User: The target is a STAS/SEC14 domain-containing protein from Maricaulis.

Target sequence: MNFSIDFEAENGLCVYRISGKLAPDELLSVFAMARIQPGWSDDYDFLTILDHVSLSDIRADSVTRMMDTMRENDDARPSHKRRAAIVCNDPFSKATLTYWELASRNRLTTEERVFQHETQARAWLAAARTMSNAAN

Starting nanobody, numbered sequentially along the chain: QVQLQESGGGLVQAGGSLRLSCAASGSTSRIVYMGWYRQAPGKQRELLASIWIAGITEYADSVKDRFTISRDNAKNTVYLQINSLKPEDTAVYYCNSKLFSRSGPLPEYWGQGTQVTVSS

The two are predicted to dock like this:
Amino acid sequence: MNFSIDFEAENGLCVYRISGKLAPDELLSVFAMARIQPGWSDDYDFLTILDHVSLSDIRADSVTRMMDTMRENDDARPSHKRRAAIVCNDPFSKATLTYWELASRNRLTTEERVFQHETQARAWLAAARTMSNAAN
Amino acid sequence: QVQLQESGGGLVQAGGSLRLSCAASGSTSRIVYMGWYRQAPGKQRELLASIWIAGITEYADSVKDRFTISRDNAKNTVYLQINSLKPEDTAVYYCNSKLFSRSGPLPEYWGQGTQVTVSS
């Protein structure tokens, strides 16, 4: 697995770019690494860009265990309802990512959505953040 | 709640070696990181080596040729092999663990520390 972590403070985003074969423990490590990088903010939404990936090691029980680990704890309070966009245009990953999206509704407080194209994901994240700020 | 117990410290002559151990117990299911730090008198605590749950390791430049972090896959135990010890390596060595969180700071726990004293 290859990865990068970038912060776009102007857009309020933590951006992951990931390629290769994905394993649950490697993903959890990457997500945790972001939290200790300079420039991290608890108010960032998430943009995960999957490029040339294999999800064959991510089974239904792995999704559940990952989500139990990823569950927001009571001590963290972002200023808005947090959102996570996942970009993947690989048709072989669609079933796994659809399951992720559905399973998240009962396990995560973050709204999780899957998109084929980065521009769609970024538009959704920008629109949702603008609506959240206006409601304050 | 996580408890960390260090062992393996002591007095050693310059050029010697020690193997430090850190065993984690309690609610360890969310541990994603374990690391070794040290603090010499009058100095700030410094990161020496770390290992993530995926096996990714990181080292401070000052020690990367002499220190090796490893993990027992069957246990929540990490080791620090410290070789070619110098008097300036004299410090209290601390184990640290970090638990996964998607929001807020990563919860972390510290051991009590183990003294390493290097005589010339």

Expert: All structures and binding changes here are computed predictions, not lab measurements.

User: After the first round's swaps, A54H and G104W, does the binder hold the target more or less avidly?

Expert: Far less avidly, the prediction suggests. Binder A54 in CDR2 lies against target E26 and makes a backbone hydrogen bond with S29, while G104 in CDR3 makes backbone bonds with target R35 and D42. The variant cannot be placed reliably. Bulky rings may not fit these close approaches, though either swap could be responsible.

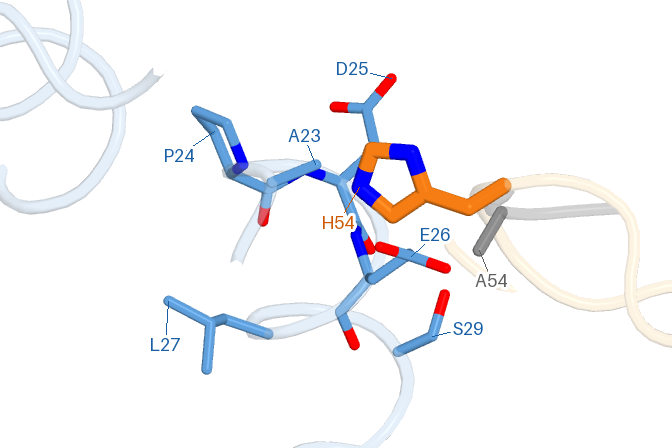
A54H overlaid on the starting pose, with the old side chain gray, the new one orange, and target residues including D25, E26 and S29 blue. Throughout, dashed lines are the polar contacts of just the one model drawn; a bond that most other predictions lack is treated as absent in the text.

User: Could W52Y and R102Y boost the starting design's avidity?

Expert: Yes, they boost predicted binding, making this the incumbent. Binder Y52 touches target S29, A32, M33 and I36, as tryptophan does. In CDR3, Y102 trades arginine's salt bridge with target E112 for a hydrogen bond, and its backbone bond moves from R82 to R35. It keeps target F46 and M70 and adds F31, L108 and T110. A ring plausibly suits this largely nonpolar pocket, but neither swap is tested alone.

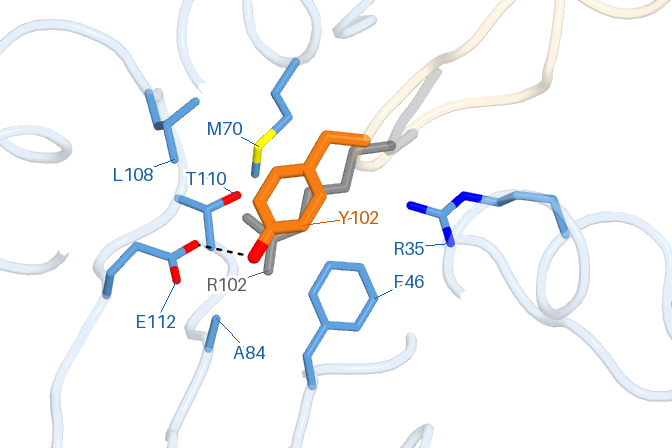
R102Y among target R35, F46, M70, L108, T110 and E112.

User: Are R30H and S103T likely to make the incumbent stickier?

Expert: Yes, it is predicted to be stickier, and both carry forward. In CDR1, H30 gives up a salt bridge with target E72 and rests against T69 and E72. Binder T103 keeps serine's bonds with target D74 and R82, adding a backbone bond to D74 and packing against F46 and D74. Its extra methyl may fill spare room while the hydroxyl stays engaged.

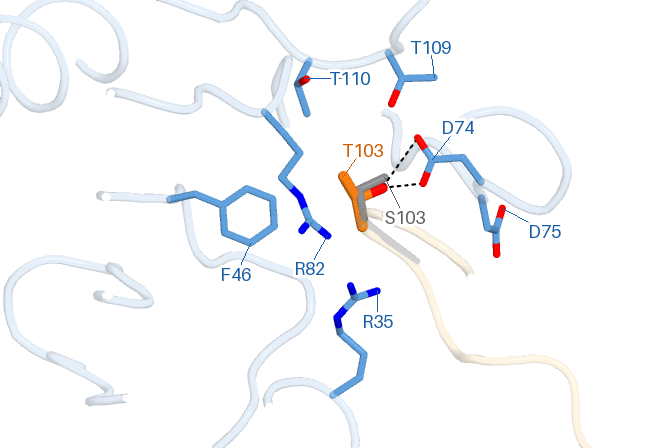
S103T beside target F46, D74 and R82.

User: Do Y52F and E58Q leave binding intact?

Expert: Yes, and modelled binding improves, giving a new incumbent. Binder F52 keeps the same neighbors, so the hydroxyl seems dispensable. Also in CDR2, Q58 settles against target M33, which glutamate only grazes. Shedding a hydroxyl and a charge may suit this greasy helix face. Elsewhere, binder S101 and G104 gain hydrogen bonds with target D74.

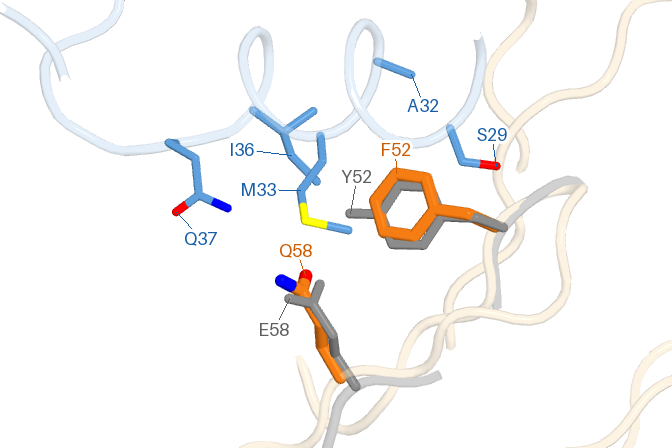
Y52F and E58Q near target S29, A32, M33 and I36.

User: Do Q58L and Y102M do anything to binding at all?

Expert: Yes, they weaken it in the prediction, so the incumbent stays. Binder L58 still meets target M33. M102 keeps target M70 and T110 and picks up D74, but loses F31, F46 and the E112 hydrogen bond. Methionine probably replaces neither tyrosine's broad ring nor its polar tip.

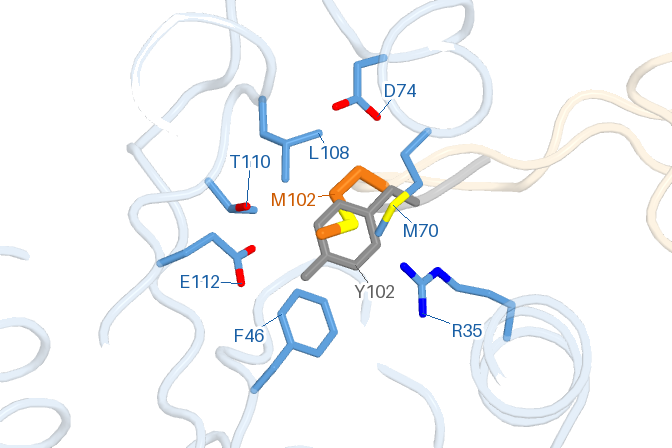
Y102M with target F46, M70, D74, T110 and E112.

User: With F52M and T103R, is binding more or less avid?

Expert: Much less avid, by prediction, and no dependable pose emerges. In the incumbent, F52 covers the target helix around M33, and T103 nestles among target F46, D74 and R82. Losing the ring could loosen the first patch, while a long, positive arginine could crowd the second or repel R82.

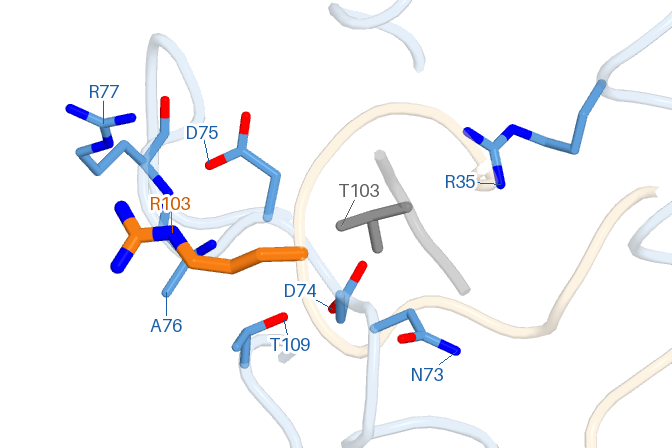
T103R overlaid on the incumbent's pose, near target R35, N73, D74 and D75.

User: Could F100S and G104E raise avidity?

Expert: No, computed binding falls sharply, leaving no trustworthy pose. Binder F100 sits among target L28, F31, A32, T69 and M70, a mostly hydrophobic patch that serine could hardly cover. Binder G104 makes a backbone bond with target D74, where glutamate might bring both crowding and charge repulsion.

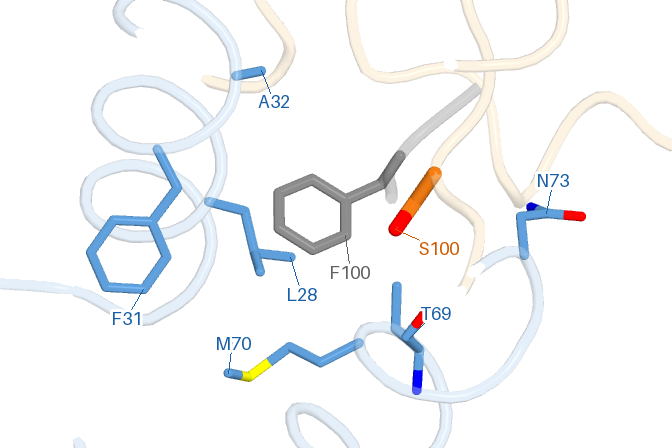
F100S overlaid on the incumbent's pose, among target L28, F31, A32, T69 and M70.

User: Should I53N and P105E make the binder stickier?

Expert: No, it is expected to be far less sticky. Binder I53 leans on target D25, whereas asparagine only brushes D25 and S29. Binder P105 has no lasting partner, and glutamate there merely skims target N73 and D75. The bond from binder S101 to target D74 also disappears. Proline may help shape CDR3 without touching the target.

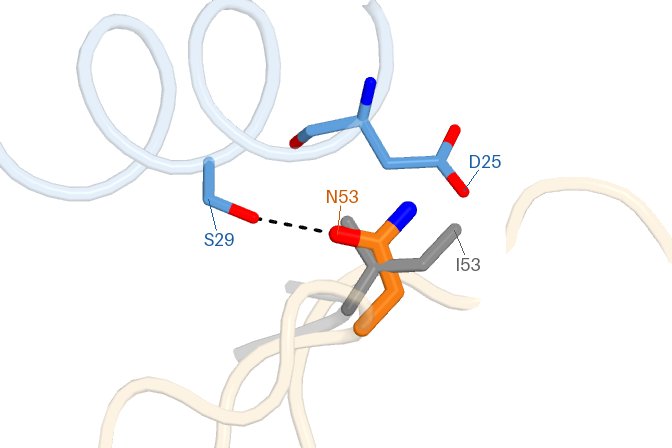
I53N beside target D25 and S29.

User: Does binding survive F52V and F100M intact?

Expert: No, it is predicted to be badly impaired, and the binder's placement becomes uncertain. This round removes two rings flanking target A32. Both replacements are hydrophobic, which suggests that size or shape also matters at one position or both.

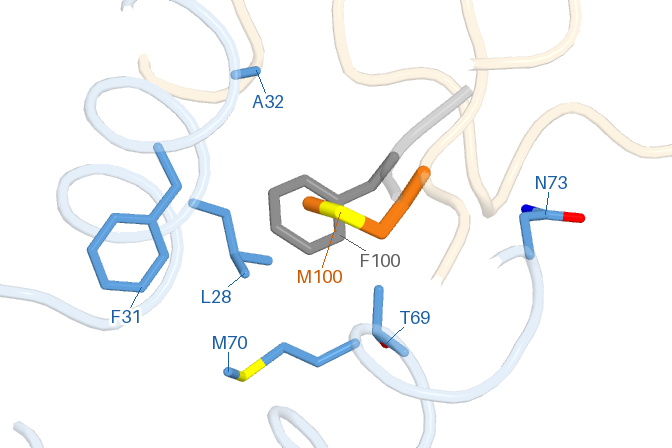
F100M overlaid on the incumbent's pose, with target L28, F31, A32 and M70.

User: Do I53F and P107D have any effect?

Expert: Yes, they greatly weaken modelled binding. Binder F53 still touches target D25, but D107 in CDR3 loses proline's contact with target N73. Binder V32 also parts from target L28, and binder S101 loses its bond to target D74. Replacing a rigid proline may unsettle the loop, though the larger residue at 53 could contribute.

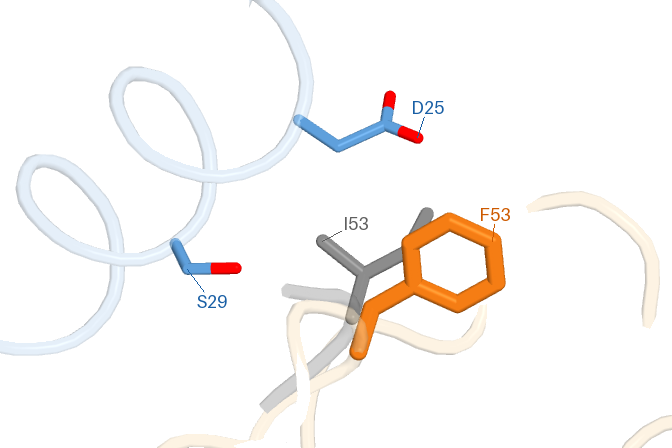
I53F next to target D25 and S29.

User: After Y33P and F100V, does the binder attach more or less avidly?

Expert: Far less avidly, according to the prediction. In CDR1, P33 loses tyrosine's contact with target I36 and scarcely reaches A32. Binder V100 retains target T69 and M70 but loses L28, F31, A32 and the backbone bond to N73. Valine seems too short to span the patch, and proline may also distort the backbone.

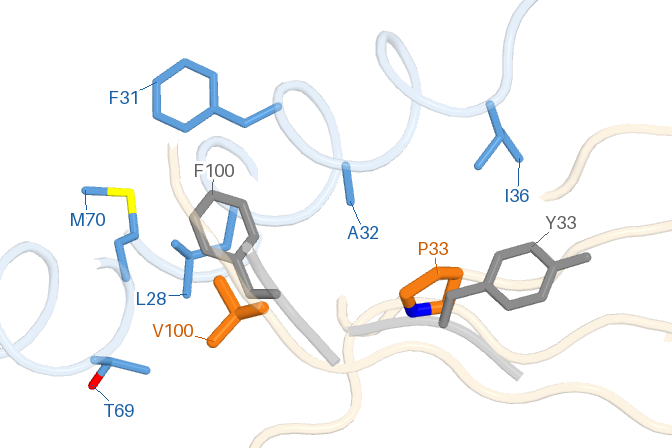
F100V and Y33P with target L28, F31, A32, I36, T69 and M70.

User: Might I56L and Q58P boost binding?

Expert: No, a large drop is predicted. Binder L56 keeps target M33 and adds F3, but P58 loses M33, and binder V32 slips off target L28. These modest changes hardly explain so large a drop; proline may disturb the strand leaving CDR2.

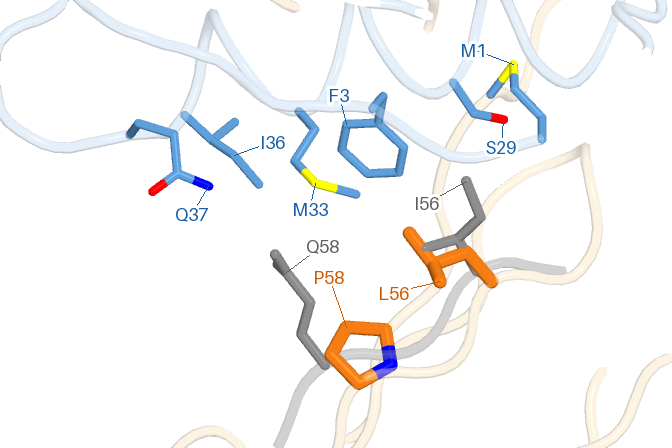
I56L and Q58P near target F3, M33 and I36.

User: Are H30S and T103W likely to add stickiness?

Expert: No, the variant is modelled as less sticky. Binder S30 exchanges packing against target T69 and E72 for a hydrogen bond to N73. W103 reaches target A76, P78 and T109, but loses F46 and threonine's side-chain bond to D74. Neighboring binder Y102 loses target F31, so tryptophan may gain its new contacts at the pocket's expense.

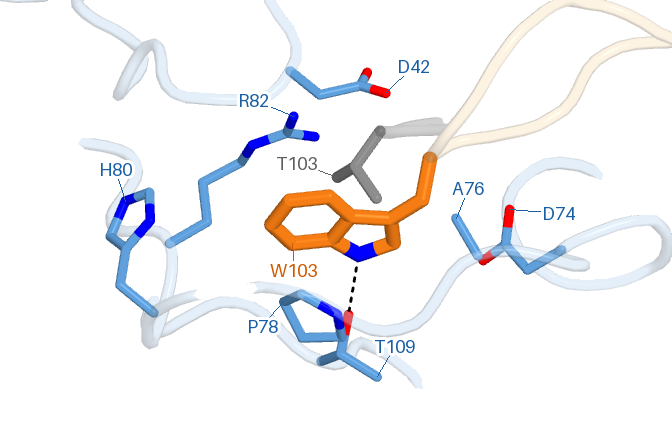
T103W among target D74, A76, P78, R82 and T109.

User: Do Q58Y and L106Y preserve binding?

Expert: No, predicted binding suffers heavily. Binder Y58 has no stable hold on target M33. In CDR3, Y106 keeps target A32 and R35 and even adds a hydrogen bond to A32's backbone, but binder V32 and K98 lose target L28 and I36, respectively. The larger rings may shift how the binder sits along the helix.

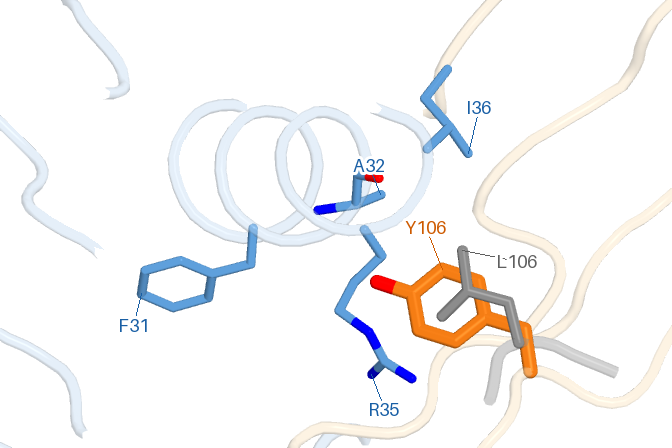
L106Y beside target F31, A32, R35 and I36.

User: Do V32Q and F100Y change binding at all?

Expert: Yes, computed binding is much weaker. Binder V32 fits against target L28 and A32, while polar glutamine only grazes L28 and S29. Binder Y100 keeps all of phenylalanine's partners, though its hydroxyl could be costly to bury. Added polarity at either position may be responsible.

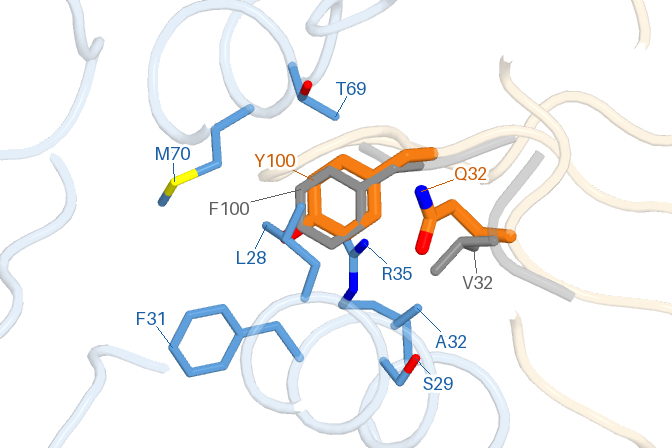
F100Y and V32Q with target L28, S29, F31, A32, T69 and M70.

User: Which design comes out best overall?

Expert: The incumbent from round four, carrying R30H, W52F, E58Q, R102Y and S103T. It is predicted to bind far better than the start, with a confidently modelled interface.

Final sequence: QVQLQESGGGLVQAGGSLRLSCAASGSTSHIVYMGWYRQAPGKQRELLASIFIAGITQYADSVKDRFTISRDNAKNTVYLQINSLKPEDTAVYYCNSKLFSYTGPLPEYWGQGTQVTVSS

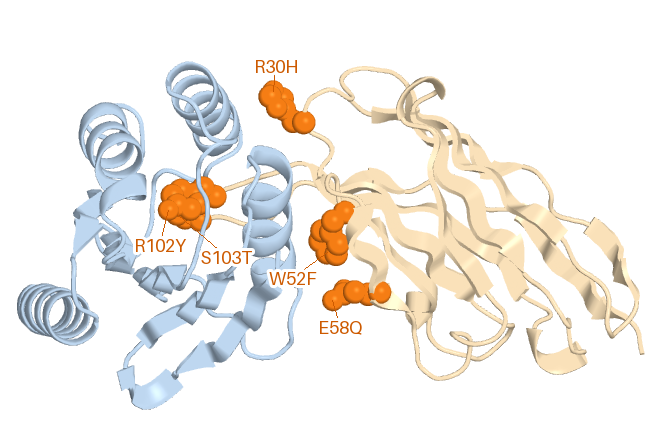
The final complex, with the target pale blue, the binder pale orange and side chains that differ from the start as orange spheres.

User: What does this target want from a binder?

Expert: The predictions favor aromatic rings on its nonpolar patches: binder F52 against target A32, M33 and I36, binder F100 spanning target L28, F31 and M70, and binder Y102 beside target F46, hydrogen bonding to E112. They also favor compact binder residues, T103 and G104, for hydrogen bonding around target D74. At the edges, they support binder H30 by target T69 and E72, small hydrophobic V32 by target L28, and neutral Q58 by target M33.

They argue against removing those rings, adding bulk at binder positions 54, 103, 104 or 106, making 32 or 53 polar, putting proline at 33 or 58, and replacing P105 or P107 with acidic residues. Because every round pairs its swaps, each single-position preference remains an inference.